User: The target is a bacterial DUF5615 domain-containing protein: MVPLSKVGPNPSDSQIWDFARKHDLVIVSKDADFSDRMIIKSPPPRVVHLRFGIRKATFHTLLARRWPQIESLLKTHKLVNVYADRLEAIG

The starting binder is a nanobody, numbered sequentially along its chain: QVQLQESGGGLVQAGGSLRLSCKASGITVSTLYMTWYRQAPGKERELVALITPGGSTDTVDSVKGRFTISRDNVQNTVYLEMNNLKPEDTAVYYCNAYDSSSYAFYWGQGTQVTVSS

The two are predicted to dock like this:
Amino acid sequence: MVPLSKVGPNPSDSQIWDFARKHDLVIVSKDADFSDRMIIKSPPPRVVHLRFGIRKATFHTLLARRWPQIESLLKTHKLVNVYADRLEAIG
Amino acid sequence: QVQLQESGGGLVQAGGSLRLSCKASGITVSTLYMTWYRQAPGKERELVALITPGGSTDTVDSVKGRFTISRDNVQNTVYLEMNNLKPEDTAVYYCNAYDSSSYAFYWGQGTQVTVSS
Repeated sequence: MVPLSKVGPNPSDSQIWDFARKHDLVIVSKDADFSDRMIIKSPPPRVVHLRFGIRKATFHTLLARRWPQIESLLKTHKLVNVYADRLEAIG
Repeated sequence: QVQLQESGGGLVQAGGSLRLSCKASGITVSTLYMTWYRQAPGKERELVALITPGGSTDTVDSVKGRFTISRDNVQNTVYLEMNNLKPEDTAVYYCNAYDSSSYAFYWGQGTQVTVSS
């Protein structure tokens, strides 16, 4: 995964999308714009939509614990929705 | 350029100890979520231990009390001290750095740990 800083300072959603598409990257974001685009688009890119509705303090630890499963799902799905209590894979 | 370089793996008898090291460059380990994952043959990669930027740690139940994650901010290095090793701990161990500001994940190459009975 490549840091978004390589896209430029304060990149727009479209700039992020185009960079990720060109480089066959996975976009990890809380922003519904990327997951909404992914509903009608084909990979690349693939999207991990972070849909946590729980406290920020546990958010990053939970993401790290689930990341191996998320990576596995991305091999066969274009979008993974990450909820506090479950994962949902689409496409 | 971010690099994570694992070392300290090897062959050890059950009940033995190893300490894995993950030396980082291009990032500062004290500002990131640093994690050890492992992957045994035929299994999915799993989290083993994590240390937060604030220094809090978390470990998976199967290694709790036997493995300890720590970091040395001066050496920019993260460690996994593994004691009372068991054959089921046999796996490739991966260091990972997670930058929460960009959701970027960086991986080391992995180091093999083999525990013989």

Every structure and outcome here is a computed prediction, not a lab measurement.

Suppose the first step introduces Y33F+L50I+Y106F. The binder's Tyr33 rests on target His60, its Leu50 grazes Thr61 and Ala64, and its Tyr106 grazes Pro3. What happens to binding?

Expert: Probably little change, so the starting design remains the current lead. Phe33 still rests on His60, Ile50 settles against Thr61, and Phe106 has no lasting contact. These conservative swaps seem to preserve what matters.

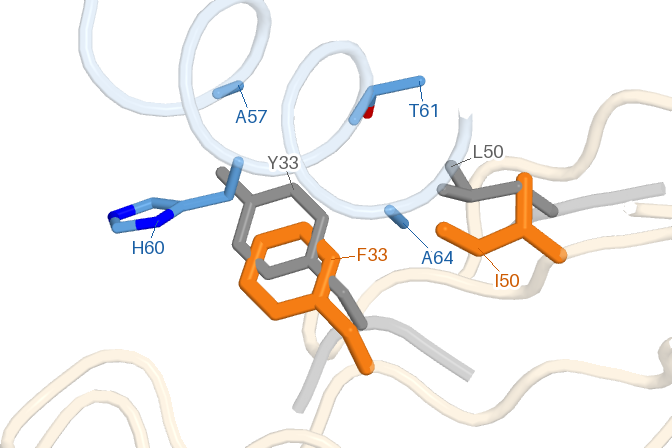
Y33F and L50I near target His60, Thr61 and Ala64, with old side chains gray, new ones orange and target residues blue. Each close-up shows one of several predicted models, with close polar atoms joined by dashes; the discussion ignores those that don't recur across predictions.

User: What does L50D do to binding? The binder's Leu50 only brushes target Thr61 and Ala64.

Expert: It is predicted to weaken binding, and no reliable pose emerges. A charge may be costly so near a helix face that could shield it from water.

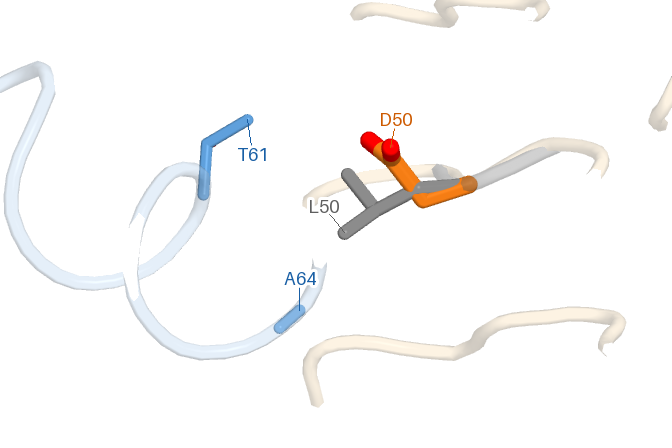
L50D laid onto the earlier design's pose, beside target Thr61 and Ala64.

User: Binder Thr52 grazes target Thr61, Ser102 has no steady partner, and Tyr103 lies against target Val28, Leu50 and Phe59. Does T52S+S102D+Y103F retain less affinity than the current lead?

Expert: No, it is predicted to hold more, and becomes the current lead. Phe103 adds target Leu63 to the old contacts, Asp102 meets Pro3, and Ser52 sits free. The binder's Asp58 also reaches Thr61. Closer hydrophobic packing may help, but no single swap can be credited.

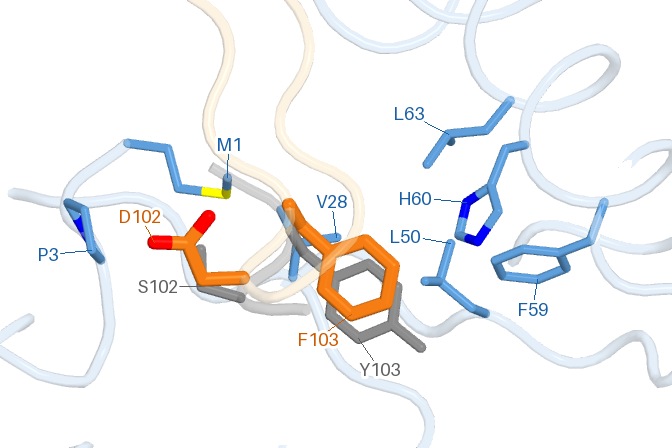
Y103F and S102D with target Pro3, Val28, Leu50, Phe59 and Leu63.

User: Suppose D102L replaces the binder aspartate that sits against target Pro3. What happens?

Expert: Binding would probably weaken, and the pose becomes uncertain. This spot in the CDR3 loop may be exposed enough to prefer a small polar side chain.

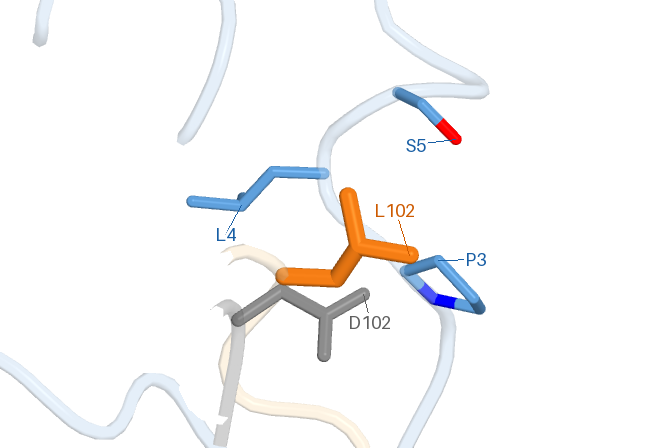
D102L beside target Pro3, Leu4 and Ser5.

User: What does L50M+Y98L+F105Y do? Binder Leu50 skims target Thr61 and Ala64, Tyr98 hydrogen-bonds to His60 and presses on it and Leu63, and Phe105 touches Leu63 and Trp67.

Expert: It weakens predicted binding, leaving no dependable pose. Losing Tyr98's ring and hydroxyl is a plausible cause, as is bringing a hydroxyl into the greasy patch at 105, but this step cannot separate the swaps.

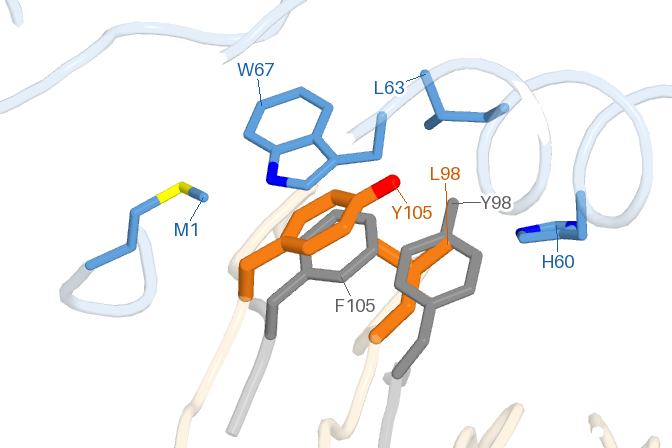
F105Y and Y98L near target His60, Leu63 and Trp67.

User: Binder Tyr33 and Ser100 both touch target His60, while Phe103 covers target Val28, Leu50, Phe59 and Leu63. Does Y33W+S100L+F103W retain less affinity?

Expert: Yes, it is expected to retain less. Trp33 touches target Ala57 and His60, Leu100 meets Phe59, His60 and Leu63, and Trp103 moves to Leu4, Val28 and Ser29. Binder Asp102 gains hydrogen bonds near the target's N-terminus, but Thr59 loses its backbone bond to Arg65 and Asp58 leaves Thr61. The added bulk may disturb the fit.

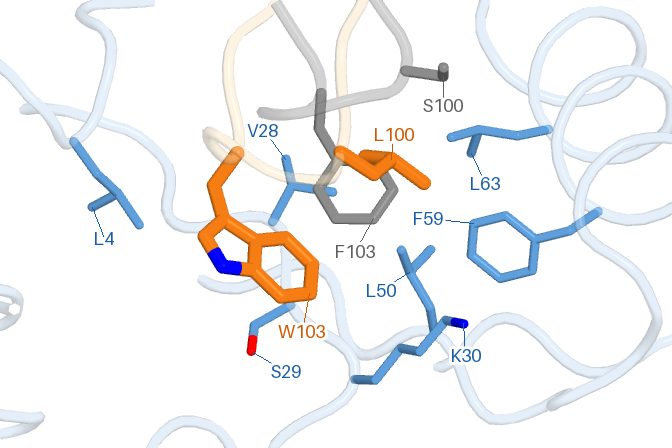
F103W and S100L with target Leu4, Val28, Ser29, Phe59 and Leu63.

User: Suppose Y33F+D58L+F103N goes in. Binder Tyr33 lies on target His60, Asp58 touches Thr61 and forms a salt bridge with Arg65, and Phe103 covers the hydrophobic patch around Val28. What happens?

Expert: Binding would likely weaken greatly, with no credible pose. Phe33 was tolerated earlier, so suspicion falls on removing Arg65's charged partner, placing a polar amide on that patch, or both.

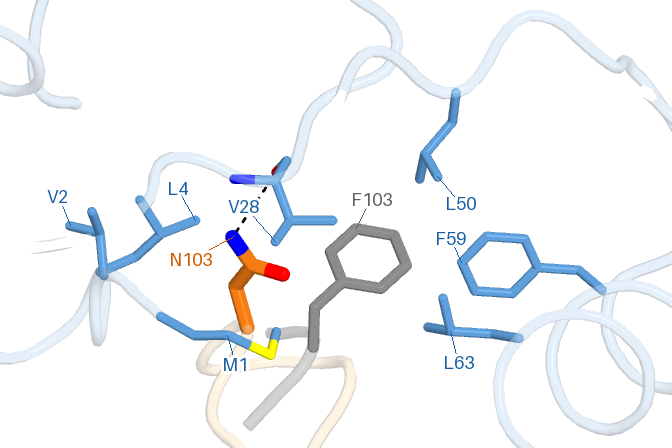
F103N among target Val28, Leu50, Phe59 and Leu63.

User: What does A104L do? This CDR3 alanine makes only glancing contact with target Met1 and Pro3.

Expert: It strengthens predicted binding and becomes the current lead. The pose shifts, and Leu104 nestles against target Phe19 and Leu25, probably burying hydrophobic surface that alanine cannot reach. Binder Tyr98 now hydrogen-bonds to the backbone of Val28, and Tyr37 gains Trp67, although some contacts with Thr61, Arg65 and Pro68 go.

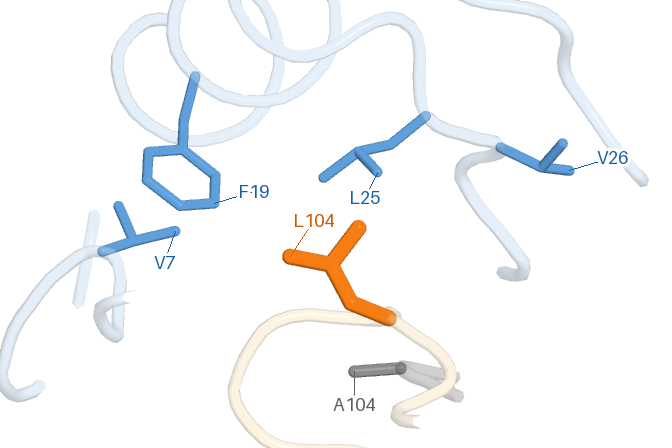
A104L with target Val7, Phe19, Leu25 and Val26, the old binder laid onto the new pose.

User: The binder's Phe105 leans on target Leu63 and Trp67. Does F105L retain less affinity?

Expert: No, predicted affinity is about the same, and the current lead stays. Leu105 keeps Trp67 and trades Leu63 for Val28, suggesting that this site needs no aromatic ring.

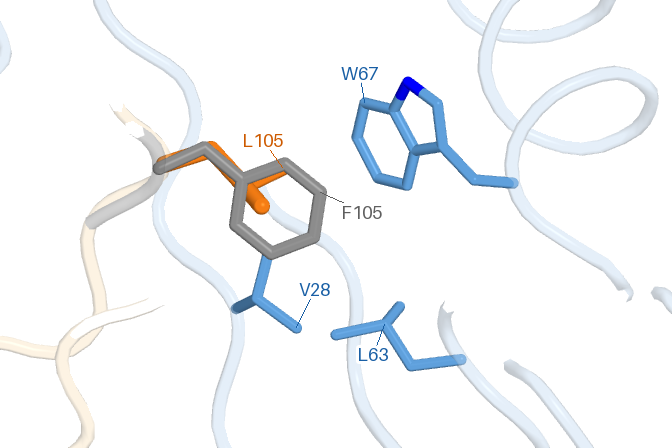
F105L with target Val28, Leu63 and Trp67.

User: Suppose D58E lengthens the binder side chain that pairs with target Arg65. What happens?

Expert: Probably little change, and the swap is not kept. Glu58 forms the same salt bridge, so the charge seems to matter more than the length.

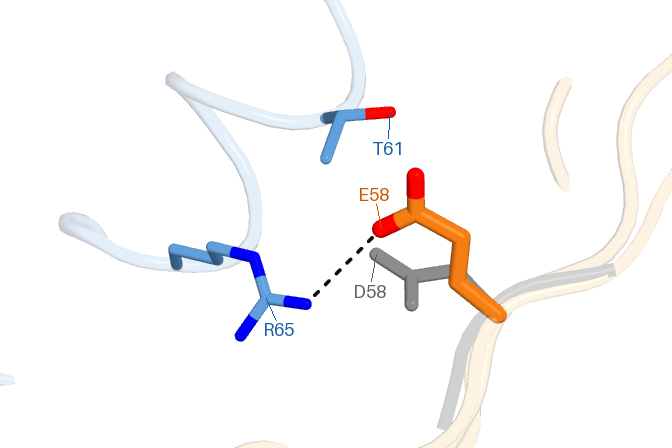
D58E beside target Thr61 and Arg65.

User: What does F103Y do? In the shifted pose, binder Phe103 touches target Ile16, Ser29 and Phe34, and its backbone hydrogen-bonds to that of Val28.

Expert: Nothing notable; modelled binding holds steady, and phenylalanine stays. Tyr103 keeps all those contacts, so the shared ring and backbone apparently do the work.

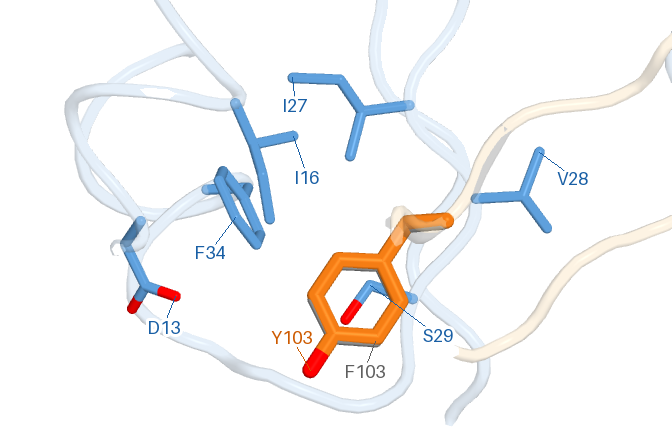
F103Y with target Ile16, Val28, Ser29 and Phe34.

User: Binder Asp99 forms a salt bridge with target Lys6. Does D99N retain less affinity?

Expert: Yes, it is predicted to retain less. Asn99 finds no stable partner, and binder Asp102 also loses its bridge to Lys6. In this design, the charge at 99 probably helps hold the lysine against the loop.

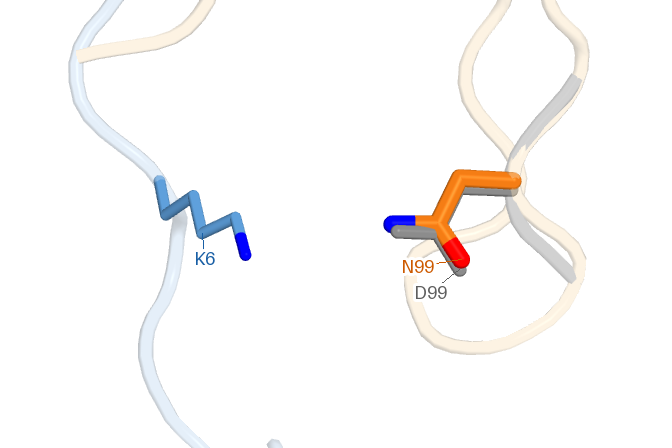
D99N beside target Lys6.

User: Suppose Y98I is introduced. Binder Tyr98 hydrogen-bonds to the backbone of target Val28 and packs against Val28, His60 and Leu63. What happens?

Expert: Binding would probably weaken sharply. The pose shifts, Ile98 touches only His60, and the binder's links to Lys6 disappear. Short and lacking a hydroxyl, isoleucine presumably cannot span the target's helix and strand as tyrosine does.

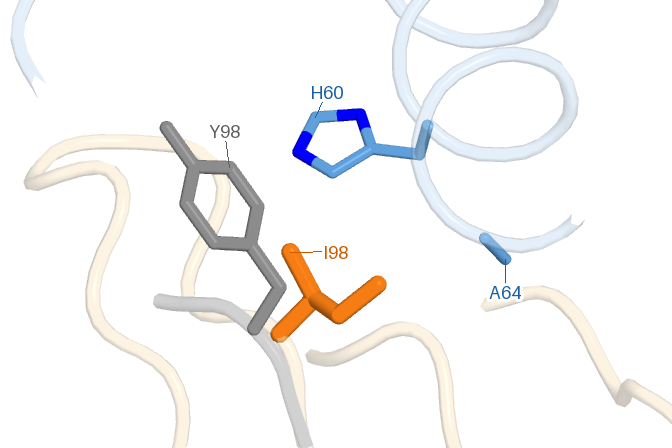
Y98I with target His60 and Ala64, the old binder laid onto the new pose.

User: What does I27N+D58E+T59A do? Binder Ile27 has no regular contact, Asp58 pairs with target Arg65, and Thr59 just brushes that arginine.

Expert: It strengthens predicted binding, giving a new current lead. Glu58 keeps the salt bridge and now touches and hydrogen-bonds to Thr61, while Asn27 and Ala59 make no steady contact. Binder Thr35 gains a hydrogen bond to His60 and Tyr33 reaches Phe59, though the Lys6 links vanish. D58E alone changed little, so the other swaps may help indirectly, perhaps by reseating the binder on the helix.

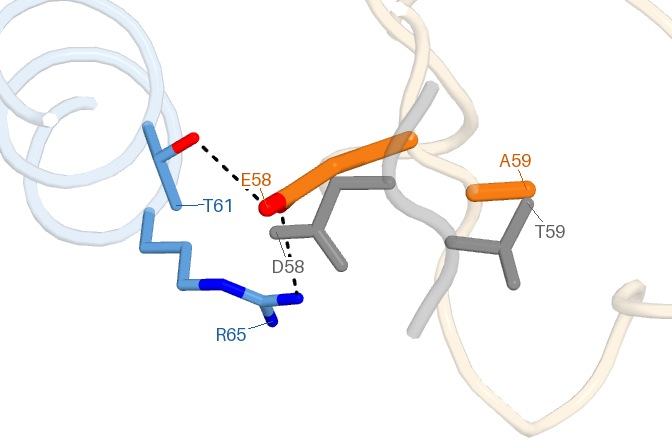
D58E and T59A near target Thr61 and Arg65.

User: Binder Phe105 now touches target Val28, Leu63 and Trp67, with a backbone hydrogen bond to Val26. Does F105L retain less affinity in this setting?

Expert: No, it is predicted to hold more, and becomes the current lead. Leu105 keeps the backbone bond, Val28 and Trp67, and gives up Leu63. The contacts do not explain the gain. Since this swap was neutral earlier, its benefit seems to depend on the surrounding design.

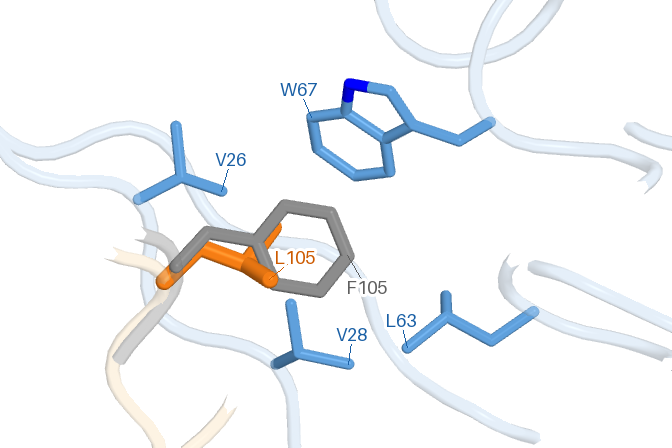
F105L with target Val26, Val28, Leu63 and Trp67.

User: Suppose Y106L replaces the binder tyrosine resting on target Leu25. What happens?

Expert: Binding would likely fall steeply. Leu106 turns to target Met1 and the pose shifts. Binder Thr35 and Ser52 lose their hydrogen bonds to His60 and Tyr33 leaves Phe59, though Tyr98 regains His60 and Leu63. The ring at 106 may brace the loop, which would fit phenylalanine being tolerated there earlier.

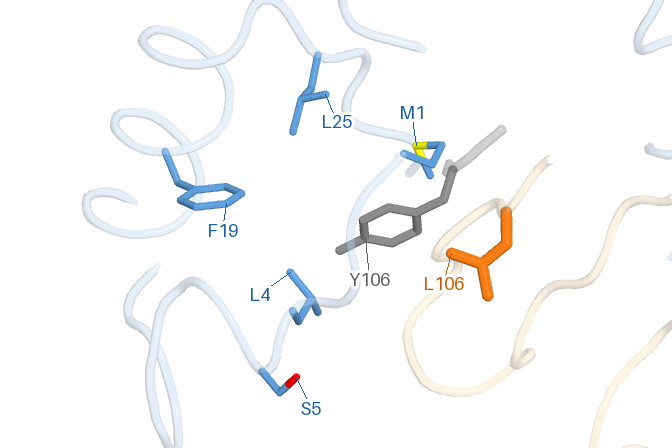
Y106L with target Met1, Leu4, Phe19 and Leu25.

User: What does Y33G+D102V+Y106R do? Binder Tyr33 lies against target Phe59 and His60, Asp102 skims Val7 and Ile16, and Tyr106 rests on Leu25.

Expert: It greatly weakens predicted binding, and the pose shifts. Gly33 hardly reaches His60, Val102 meets Ser29 and Phe34, and Arg106 touches Leu25 while bonding backbone to backbone with Met1. Hydrogen bonds from binder Ser52, Glu58 and Tyr98 are lost. Removing the rings at 33 and 106 may be responsible, though a hydrophobic residue at 102 also fared worse before.

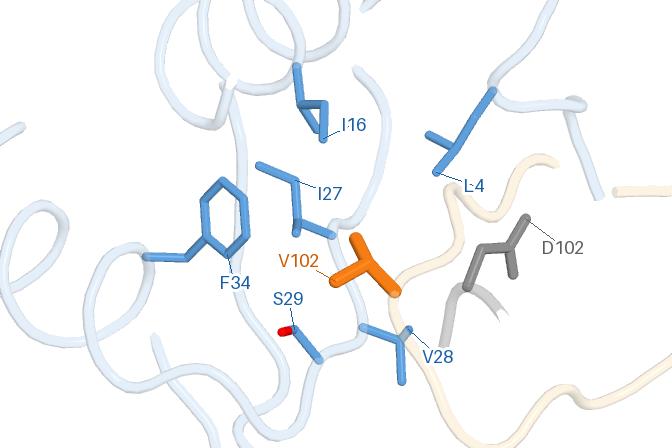
D102V with target Ile16, Ser29 and Phe34, the old binder laid onto the new pose.

User: Which design comes out best, and what does this target want?

Expert: The best carries I27N+T52S+D58E+T59A+S102D+Y103F+A104L+F105L and is predicted to bind far better than the start, with a confidently modelled interface.

Its sequence is: QVQLQESGGGLVQAGGSLRLSCKASGNTVSTLYMTWYRQAPGKERELVALISPGGSTEAVDSVKGRFTISRDNVQNTVYLEMNNLKPEDTAVYYCNAYDSSDFLLYWGQGTQVTVSS

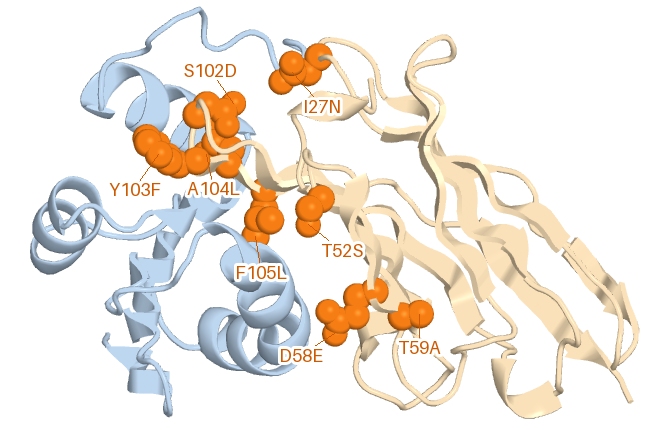
The whole final complex, with the target pale blue, the binder pale orange and side chains that differ from the start as orange spheres.

The predictions favor a hydrophobic CDR3 that pairs with the target strand at Val26 and Val28. On the binder, that means phenylalanine or tyrosine at 103 against target Ile16 and Phe34, leucine at 104 against Phe19 and Leu25, leucine at 105 beside Trp67, and an aromatic ring at 106 over Leu25. Tyrosine at 98 ties into the same strand.

Along the target's helices, they favor a ring at binder position 33 over Phe59 and His60, small hydroxyl side chains at 35 and 52 bonding to His60, and an acid at 58 facing Arg65. Framework Tyr37, Arg45, Leu47 and Trp107 complete the interface from target Ala64 to Glu71.

They disfavor aspartate at binder position 50, a hydrophobic residue at 102, aliphatic replacements at 98 or 106, and neutralizing Asp99 where it pairs with target Lys6. Tryptophan or asparagine at 103 also looks risky, although each appears only alongside other swaps.